Student: How does an antibody grip a surface where greasy side chains sit right beside charged ones? That is the problem posed by this site on the ArnR1-like winged helix-turn-helix domain-containing protein from a Nitrososphaeraceae archaeon.

The target is: MMKNRHRSRGEIIASILQAVNGNSLRQTEILYRTYLSHNLLKEYLVLLLENELIEYTAGERTFKTTGKGMRYLQMYAQLGQLIVKQDSKFTLSDVSPMWG

The starting antibody Fv is: VH: EVQLVESGAEVKKPGSSVKVSCKASGYTLNNYALHWVRQAPGQGLEWMGGILLLFGEIYYAQKFQGRVTITADESTSTAYMELSSLRSEDTAVYYCARLRPSLGYALDVWGQGTTVTVSS VL: QSALTQPASVSGSLGQSVTISCTGTSSDVGYLKYVSWYQQHPGKAPNLMIYETTRASGVSNRFSGSKSGNTASLTISGLQAEDEADYYCSSVKDKYNLVFGGGTKLTVL

Modelled complex:
Amino acid sequence: MMKNRHRSRGEIIASILQAVNGNSLRQTEILYRTYLSHNLLKEYLVLLLENELIEYTAGERTFKTTGKGMRYLQMYAQLGQLIVKQDSKFTLSDVSPMWG
Amino acid sequence: EVQLVESGAEVKKPGSSVKVSCKASGYTLNNYALHWVRQAPGQGLEWMGGILLLFGEIYYAQKFQGRVTITADESTSTAYMELSSLRSEDTAVYYCARLRPSLGYALDVWGQGTTVTVSS
Amino acid sequence: QSALTQPASVSGSLGQSVTISCTGTSSDVGYLKYVSWYQQHPGKAPNLMIYETTRASGVSNRFSGSKSGNTASLTISGLQAEDEADYYCSSVKDKYNLVFGGGTKLTVL
């Protein structure tokens, strides 16, 4: 398994959304598929719930991508097709918390 | 509309316990940490603890460890704070508040406060 | 407690600017993390004004927050009578463990 030393915020979000797209998964299953630390995954799950990109089913303790989350994945893929490469000095994660 | 509505005022004797409830509406209680902050008359704000049901995590300020119990019930969208072995210096307004990690772990929505008076 | 130090009071005249400081101690909090500011009018619950350097939703642009080293500052420009209130800073010892400053009473002259 090849590990990147540094994944962007958008890449991590896309990874989680892809893992639970069409699948309702528990935290530990998401952890296994995304190779995140426990603490980091918890932070992103709270973020994604807060922005309604995923939904949580309490009885099953599972997470699933919402329609809004699927739109995020589509836009993320479209951004990946652009030729313009971002300088290492600026990423979307450097912008002040503007999550809606 | 996001709201936190707390239980009514309480008058208690020293040595007893009080349990304050905080009913959340307009959001899913399970998905956000809910914290308790008190304020004695004429004094500042003092954090007591909080709960994040999503991960089964409960946090207590060291000062209150052993006297405070924080619980929550998602089915009724209600959090509870119980403070035991009450003393006169526990006379205060007790607030519940929602904590948002995306807002730098700020408390963005507050209950109206519950006045607890401890007197003999 | 001594974890976050705020001045007990500040004052300013209508239309002026005031700045309220919040300084962490190395023994309790270490460096300030995730500083927030709350306004509290008498008899009311606190209201979130600033998280880090960002205004909370619906907060006037007369309020701004800044942070340098181990000191955060809340600046209120164009002082109005309704700005007279108590102001609290908060910081995070660990993600979900909060601490408050002692509070600052702002008097508008």
């Amino acid at each position: 398994m090849m590990k990147n030393r540094h994944r962007s915020r958008g890449e991590i979000i896309a990874s989680i959304l892809q893992a639970v797209n069409g699948n309702s998964l528990r935290q530990t299953e998401i952890l296994y598929r995304t190779y995140l630390s426990h603490n980091l995954l918890k932070e992103y799950l709270v973020l994604l719930l807060e922005n309604e990109l995923i939904e949580y089913t309490a009885g099953e303790r599972t997470f699933k991508t919402t329609g809004k989350g699927m739109r995020y994945l589509q836009m993320y893929a479209q951004l990946g097709q652009l030729i313009v490469k971002q300088d290492s000095k600026f990423t979307l994660s450097d912008v002040s918390p503007m999550w809606g | 509309e996001v709201q936190l509505v707390e239980s009514g005022a309480e008058v208690k004797k020293p040595g007893s316990s009080v349990k304050v409830s905080c009913k959340a509406s307009g959001y899913t209680l399970n998905n956000y940490a809910l914290h308790w902050v008190r304020q004695a008359p004429g004094q500042g704000l003092e954090w007591m603890g909080g709960i994040l049901l999503l991960f089964g995590e409960i946090y207590y300020a060291q000062k209150f460890q052993g006297r405070v119990t924080i619980t929550a019930d998602e089915s009724t969208s209600t959090a509870y704070m119980e403070l035991s072995s009450l003393r006169s210096e526990d006379t205060a307004v007790y607030y519940c508040a929602r904590l948002r990690p995306s807002l730098g772990y700020a408390l963005d929505v507050w209950g109206q406060g519950t006045t607890v008076t401890v007197s003999s | 407690q001594s974890a976050l130090t705020q001045p007990a009071s500040v004052s300013g005249s209508l239309g002026q600017s005031v700045t309220i400081s919040c300084t962490g101690t190395s023994s309790d909090v270490g460096y300030l993390k995730y500083v927030s500011w709350y306004q509290q009018h008498p008899g009311k619950a606190p209201n979130l004004m600033i998280y880090e350097t960002t205004r909370a939703s619906g907060v006037s642009n007369r309020f701004s927050g800044s942070k340098s080293g181990n000191t955060a500052s809340l600046t209120i420009s164009g002082l109005q009578a309704e700005d007279e209130a108590d102001y609290y800073c908060s910081s995070v010892k660990d993600k979900y463990n909060l601490v408050f400053g002692g509070g600052t009473k702002l008097t508008v002259l």

Tutor: It has to cover the nonpolar patch while leaving the charges with partners or water. Nothing here is measured: structures and effects on binding alike are predictions. H: and L: mark the binder's heavy and light chains, and unprefixed residues are the target's. Numbering runs sequentially along each chain.

Student: What's the verdict on H:Asn30→Ser with H:Arg100→Asn?

Tutor: Strongly detrimental, by prediction, against the starting design, our reference. H:Arg100 in CDR-H3 lies against Glu50 and forms a salt bridge with it, while H:Asn30 in CDR-H1 only grazes Tyr56. The variant cannot be placed reliably. Losing the charge pair is a plausible cause, though neither change is isolated.

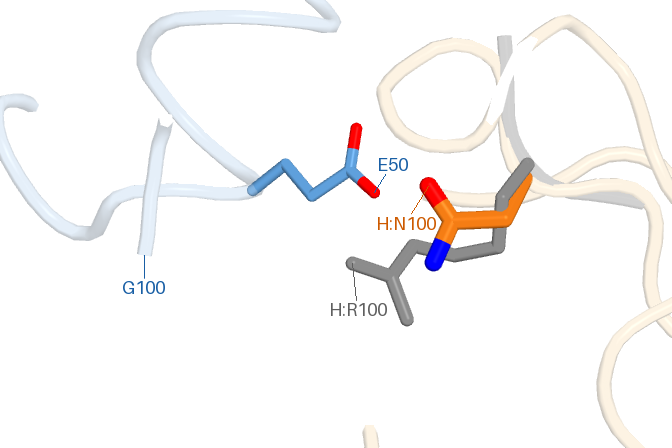
H:Arg100→Asn is overlaid on the reference pose, with the old side chain gray, the new one orange, and target Glu50 and Gly100 blue. These views use one predicted model apiece and draw its polar contacts as dashes; the text goes by what most predictions agree on, which may be fewer bonds.

Student: What happens to binding if we go with H:Leu29→Ile and H:Arg100→Asn?

Tutor: It is predicted to get much weaker. H:Leu29 in CDR-H1 has no lasting target contact, and again the binding geometry becomes uncertain. Both rounds replace the arginine with a shorter, neutral residue, which makes that change the likelier culprit.

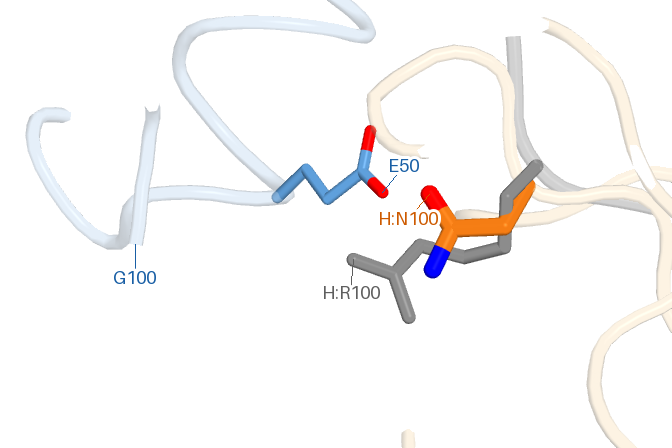
H:Arg100→Asn is overlaid on the reference pose beside target Glu50 and Gly100.

Student: Is H:Tyr32→Arg expected to be affinity-enhancing or affinity-reducing?

Tutor: Expected to be reducing. This CDR-H1 tyrosine rests against Glu50, whereas arginine finds no steady partner. A positive charge near a glutamate does not guarantee a salt bridge.

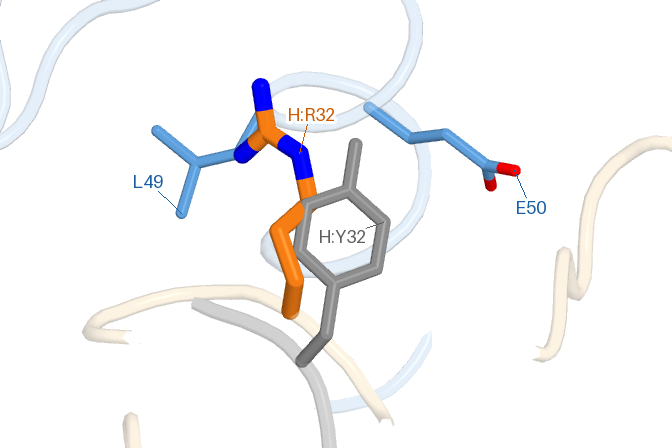
H:Tyr32→Arg is shown with target Leu49 and Glu50.

Student: Verdict on H:Leu54→Ile with L:Tyr51→Arg?

Tutor: Predicted to be detrimental. H:Leu54 in CDR-H2 nestles against Leu49, Tyr56 and Phe63. Isoleucine keeps the aromatics but loses Leu49, although H:Glu57 gains contact with Lys42. Neither residue at framework position L:51 engages the target. Poorer hydrophobic fit could be responsible, as could an indirect framework effect.

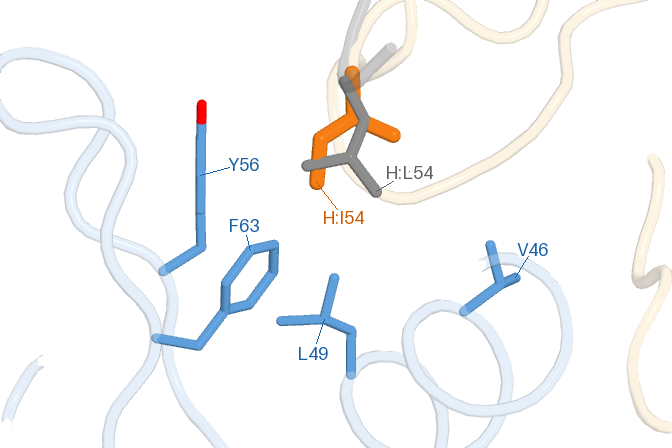
H:Leu54→Ile is shown with target Val46, Leu49, Tyr56 and Phe63.

Student: What happens with H:Leu54→Val and H:Pro101→Trp?

Tutor: Predicted binding improves, and both changes enter the reference. Valine keeps all of leucine's partners. In CDR-H3, proline touches only Val46, while tryptophan also reaches Glu43 and hydrogen-bonds to Glu50 through its backbone, which has the NH that proline lacks. H:Tyr32 gains a hydrogen bond to the Glu50 backbone, and L:Lys95 loses its contact and salt bridge with Glu43. The credit belongs to the pair.

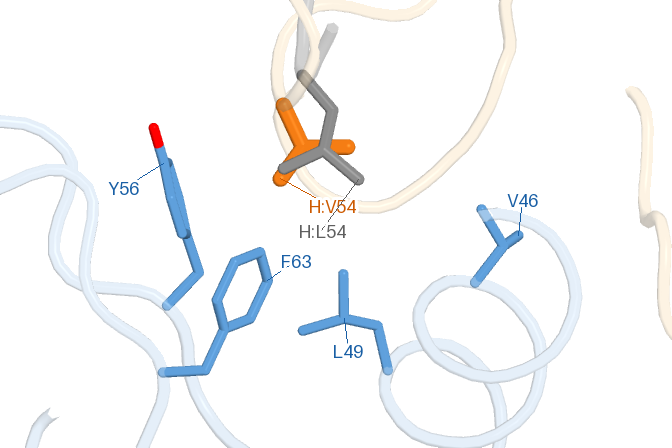
H:Leu54→Val is shown with target Val46, Leu49, Tyr56 and Phe63.

Student: Should H:Asn31→Leu enhance or reduce affinity?

Tutor: It is expected to reduce it sharply. H:Asn31 in CDR-H1 sits against Leu49, and with leucine no dependable binding geometry emerges. A hydrophobic neighbor apparently doesn't make this a place for a hydrophobic residue.

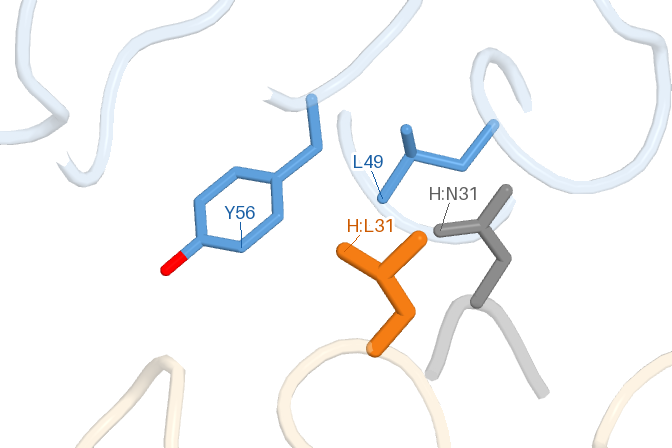
H:Asn31→Leu is shown with target Leu49 and Tyr56.

Student: Verdict on L:Asp94→Asn?

Tutor: Neutral in the prediction, so the reference stays. This CDR-L3 position makes no sustained target contact with or without its charge.

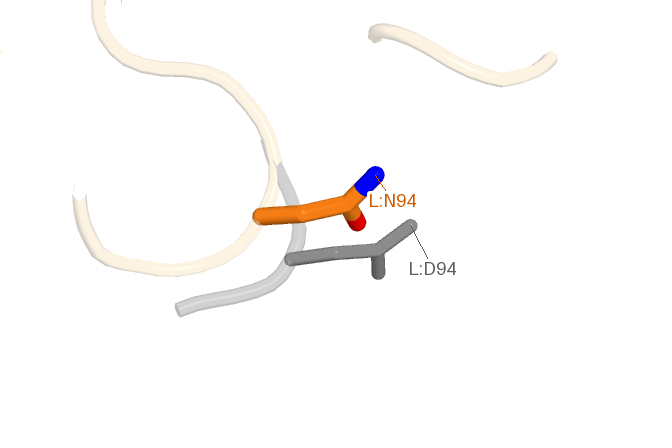
L:Asp94→Asn is shown with no target residue close enough to draw.

Student: What happens to binding with L:Lys33→Arg and L:Lys95→Trp?

Tutor: It gets weaker, as modelled. L:Lys95 in CDR-L3 now only brushes Asn39, whereas tryptophan lies against Lys42 and Glu43, and H:Trp101 picks up Leu47. Position L:33 in CDR-L1 stays off the target. These added contacts don't explain the decline.

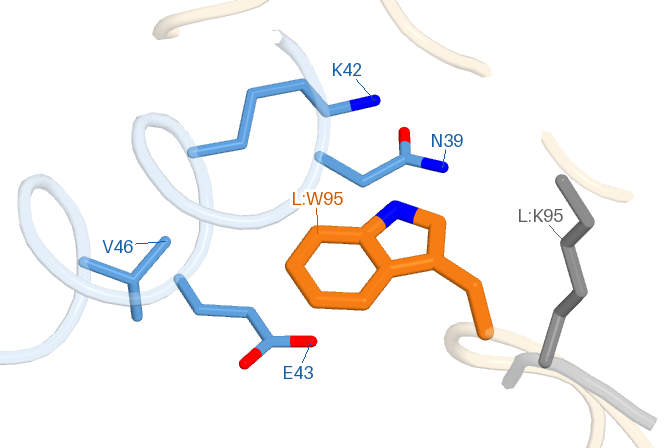
L:Lys95→Trp is shown with target Asn39, Lys42, Glu43 and Val46.

Student: Is L:Tyr34→Ser with L:Lys95→Trp expected to enhance or reduce affinity?

Tutor: Expected to enhance it, and both changes join the reference. Tryptophan again trades a glancing touch on Asn39 for Lys42 and Glu43, perhaps covering their nonpolar stems. Neither residue at L:34 in CDR-L1 holds the target. Since the same tryptophan accompanies opposite outcomes, its companion change seems to matter, possibly through loop packing.

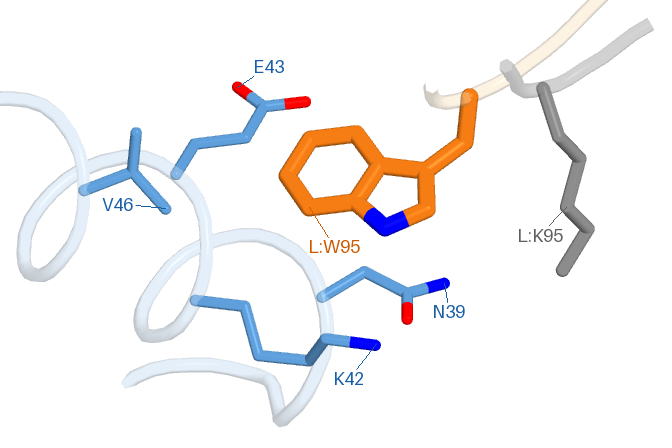
L:Lys95→Trp is shown with target Asn39, Lys42, Glu43 and Val46.

Student: Verdict on L:Asp94→Asn in this new reference?

Tutor: Detrimental this time, by prediction. The position still has no target partner, but a backbone hydrogen bond that H:Val54 now makes to Tyr56 disappears. The link is unclear, yet it shows that a neutral change need not stay neutral in another background.

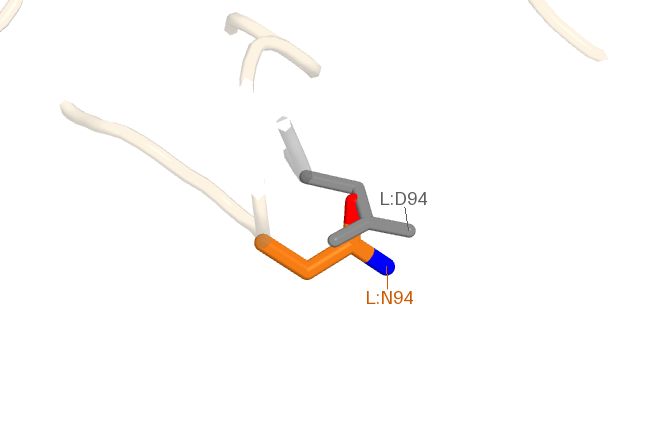
L:Asp94→Asn is shown with no target residue within drawing range.

Student: What happens if we go with H:Asn31→Ile and H:Ser102→Leu?

Tutor: Computed binding gets far weaker. In the reference, H:Asn31 hydrogen-bonds to the Leu49 backbone, and the hydroxyl of H:Ser102 in CDR-H3 bonds to Glu50. Isoleucine touches Leu49 and Tyr56, and leucine touches Glu50 and keeps the backbone bond to it, but neither side chain can hydrogen-bond. H:Tyr32 and H:Val54 lose their hydrogen bonds too, and H:Val54 leaves Leu49. Gains elsewhere, including a restored salt bridge from H:Arg100 to Glu50, apparently cannot compensate.

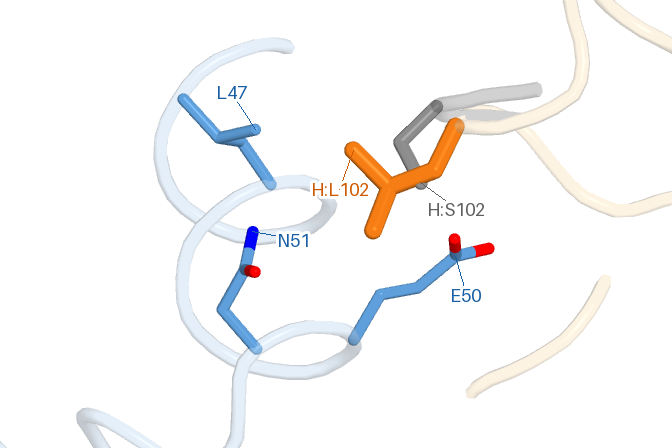
H:Ser102→Leu is shown with target Leu47, Glu50 and Asn51.

Student: Is H:Leu99→Ile likely to raise or lower affinity?

Tutor: Expected to lower it. This CDR-H3 leucine only skims Glu50, and isoleucine has no steady contact. The H:Arg100 salt bridge returns, but the hydrogen bonds from H:Tyr32 to Glu50 and H:Val54 to Tyr56 go. Branching nearer the backbone may shift how the loops sit.

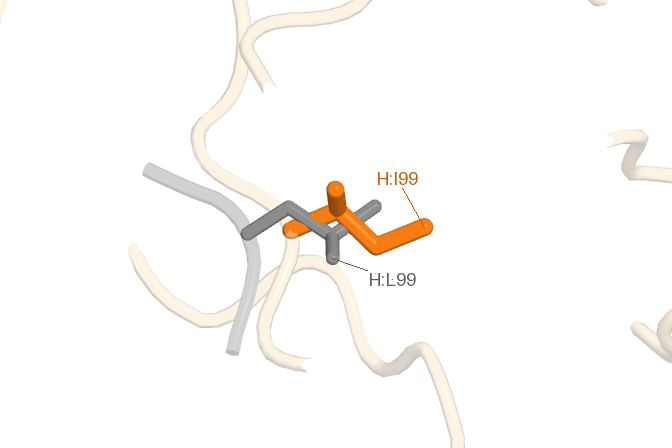
H:Leu99→Ile is shown with no target residue near enough to draw.

Student: Verdict on H:Val54→Gly with H:Trp101→His?

Tutor: Predicted to be strongly detrimental. Glycine loses Leu49 and the backbone bond, and scarcely reaches Tyr56 and Phe63. Histidine keeps Val46 and the backbone bond to Glu50 but gives up Glu43 and Leu47. H:Phe55 picks up Leu49 and Phe63, seemingly too little to replace valine. I suspect the uncovered hydrophobic patch, though the changes aren't separated.

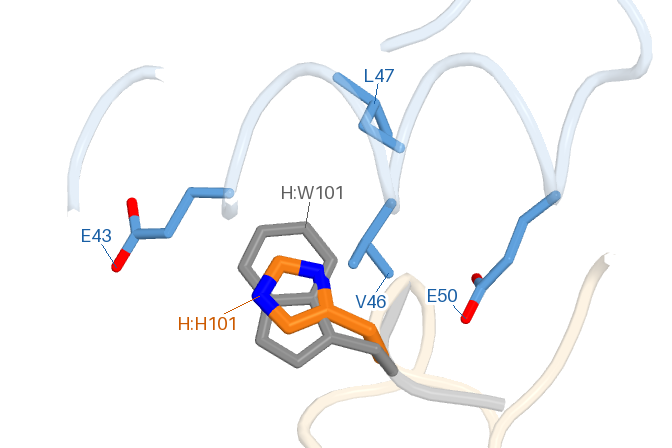
H:Trp101→His is shown with target Glu43, Val46, Leu47 and Glu50.

Student: What happens to binding with H:Asn31→Leu and H:Tyr32→Val?

Tutor: It is predicted to weaken. The original residues hydrogen-bond to the backbone at Leu49 and Glu50. Leucine has no stable contact, and valine touches Val46 instead. H:Arg100 regains Glu50, but that probably doesn't replace the lost polar anchors.

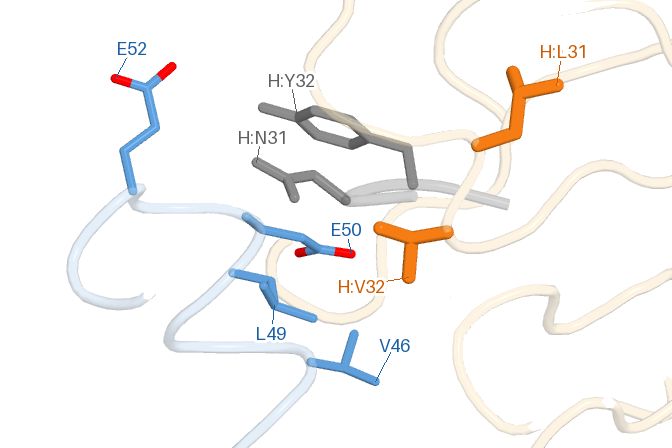
H:Asn31→Leu and H:Tyr32→Val are shown with target Val46, Leu49, Glu50 and Glu52.

Student: Would H:Phe55→Leu with H:Leu99→Phe enhance or reduce affinity?

Tutor: Expected to reduce it greatly. The H:Phe55 ring in CDR-H2 spans Gln27, Lys42, Leu45 and Val46, while leucine reaches only Lys42. Position H:99 still just grazes Glu50. The H:Arg100 salt bridge returns and the H:Val54 backbone bond goes. Losing the ring's broad coverage is the likeliest explanation, though added bulk at H:99 may contribute.

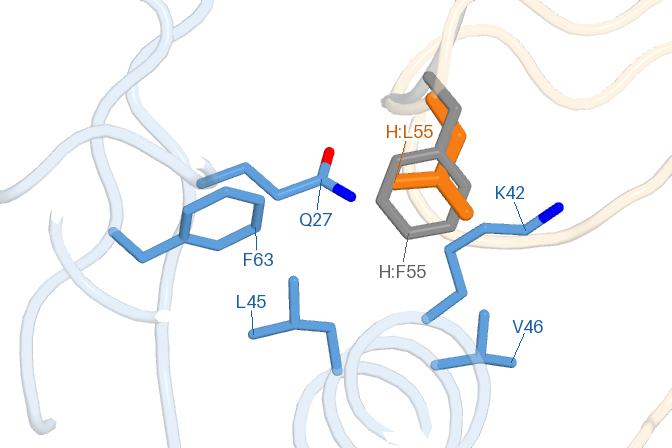
H:Phe55→Leu is shown with target Gln27, Lys42, Leu45, Val46 and Phe63.

Student: Verdict on H:Asn30→Ser with H:Trp101→Ala?

Tutor: About neutral, as computed, so neither is kept. H:Asn30 now rests on Tyr56, which serine hardly reaches, and the H:Val54 backbone bond is lost. Alanine gives up Glu43, Val46 and Leu47 yet keeps its backbone bond to Glu50. That bond may matter more than tryptophan's bulk, unless serine is offsetting a loss.

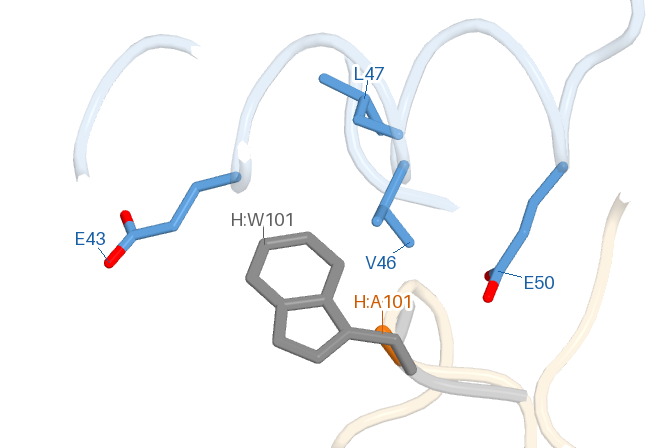
H:Trp101→Ala is shown with target Glu43, Val46, Leu47 and Glu50.

Student: What happens if we go with H:Trp101→Tyr?

Tutor: Predicted binding improves, and this becomes the reference. Tyrosine lets go of Leu47 but keeps Glu43, Val46 and the backbone bond to Glu50, and it adds a hydrogen bond to Glu43. A ring tipped with a hydroxyl plausibly suits this border between a valine and a carboxylate.

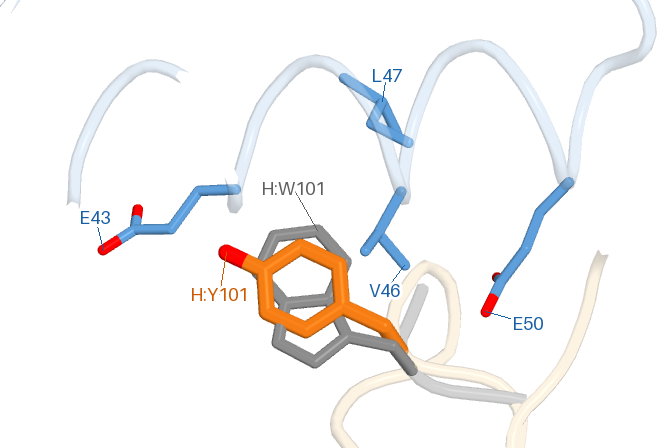
H:Trp101→Tyr is shown with target Glu43, Val46, Leu47 and Glu50.

Student: Which design comes out best overall?

Tutor: The one carrying H:Leu54→Val, H:Pro101→Tyr, L:Tyr34→Ser and L:Lys95→Trp. It is predicted to be far better than the start, with a confidently modelled interface.

Its sequence is: VH: EVQLVESGAEVKKPGSSVKVSCKASGYTLNNYALHWVRQAPGQGLEWMGGILLVFGEIYYAQKFQGRVTITADESTSTAYMELSSLRSEDTAVYYCARLRYSLGYALDVWGQGTTVTVSS VL: QSALTQPASVSGSLGQSVTISCTGTSSDVGYLKSVSWYQQHPGKAPNLMIYETTRASGVSNRFSGSKSGNTASLTISGLQAEDEADYYCSSVKDWYNLVFGGGTKLTVL

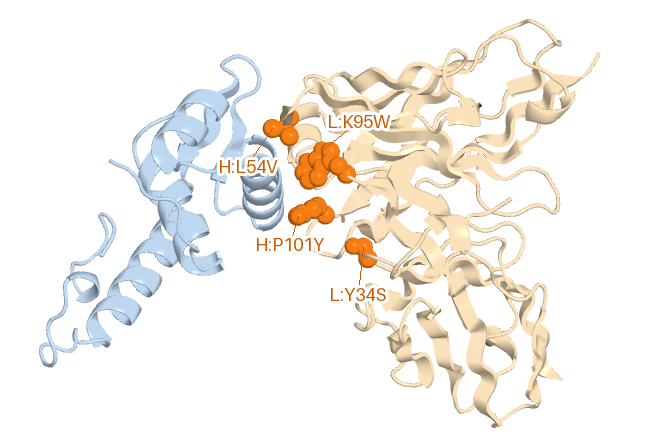
The final complex has the target in pale blue and the binder in pale orange, with side chains that differ from the start as orange spheres.

Student: So what does this target want from a binder?

Tutor: The predictions favor a hydrophobic center with polar anchors around it. In the center, compact H:Val54 covers Leu49, Tyr56 and Phe63, and aromatic H:Phe55 spans Gln27, Lys42, Leu45 and Val46. Around Leu49 and Glu50, they favor side chains able to hydrogen-bond: H:Asn31, H:Tyr32 and H:Ser102. At H:101 they favor a free backbone NH for Glu50 and a tyrosine for Glu43, the only gain traced to a single change. At the edge, H:Glu57 pairs with Lys42, and L:Trp95 covers Lys42, Glu43 and Val46, though it is favored only alongside L:Ser34.

They disfavor aliphatic replacements for the polar anchors, arginine at H:32, isoleucine at H:99, and designs that strip H:54 to glycine or take the ring from H:55. Asparagine at H:100 also looks risky, even though the best design lacks the arginine's salt bridge. Much of this rests on paired changes, and extra contacts or salt bridges alone do not reliably improve predicted binding.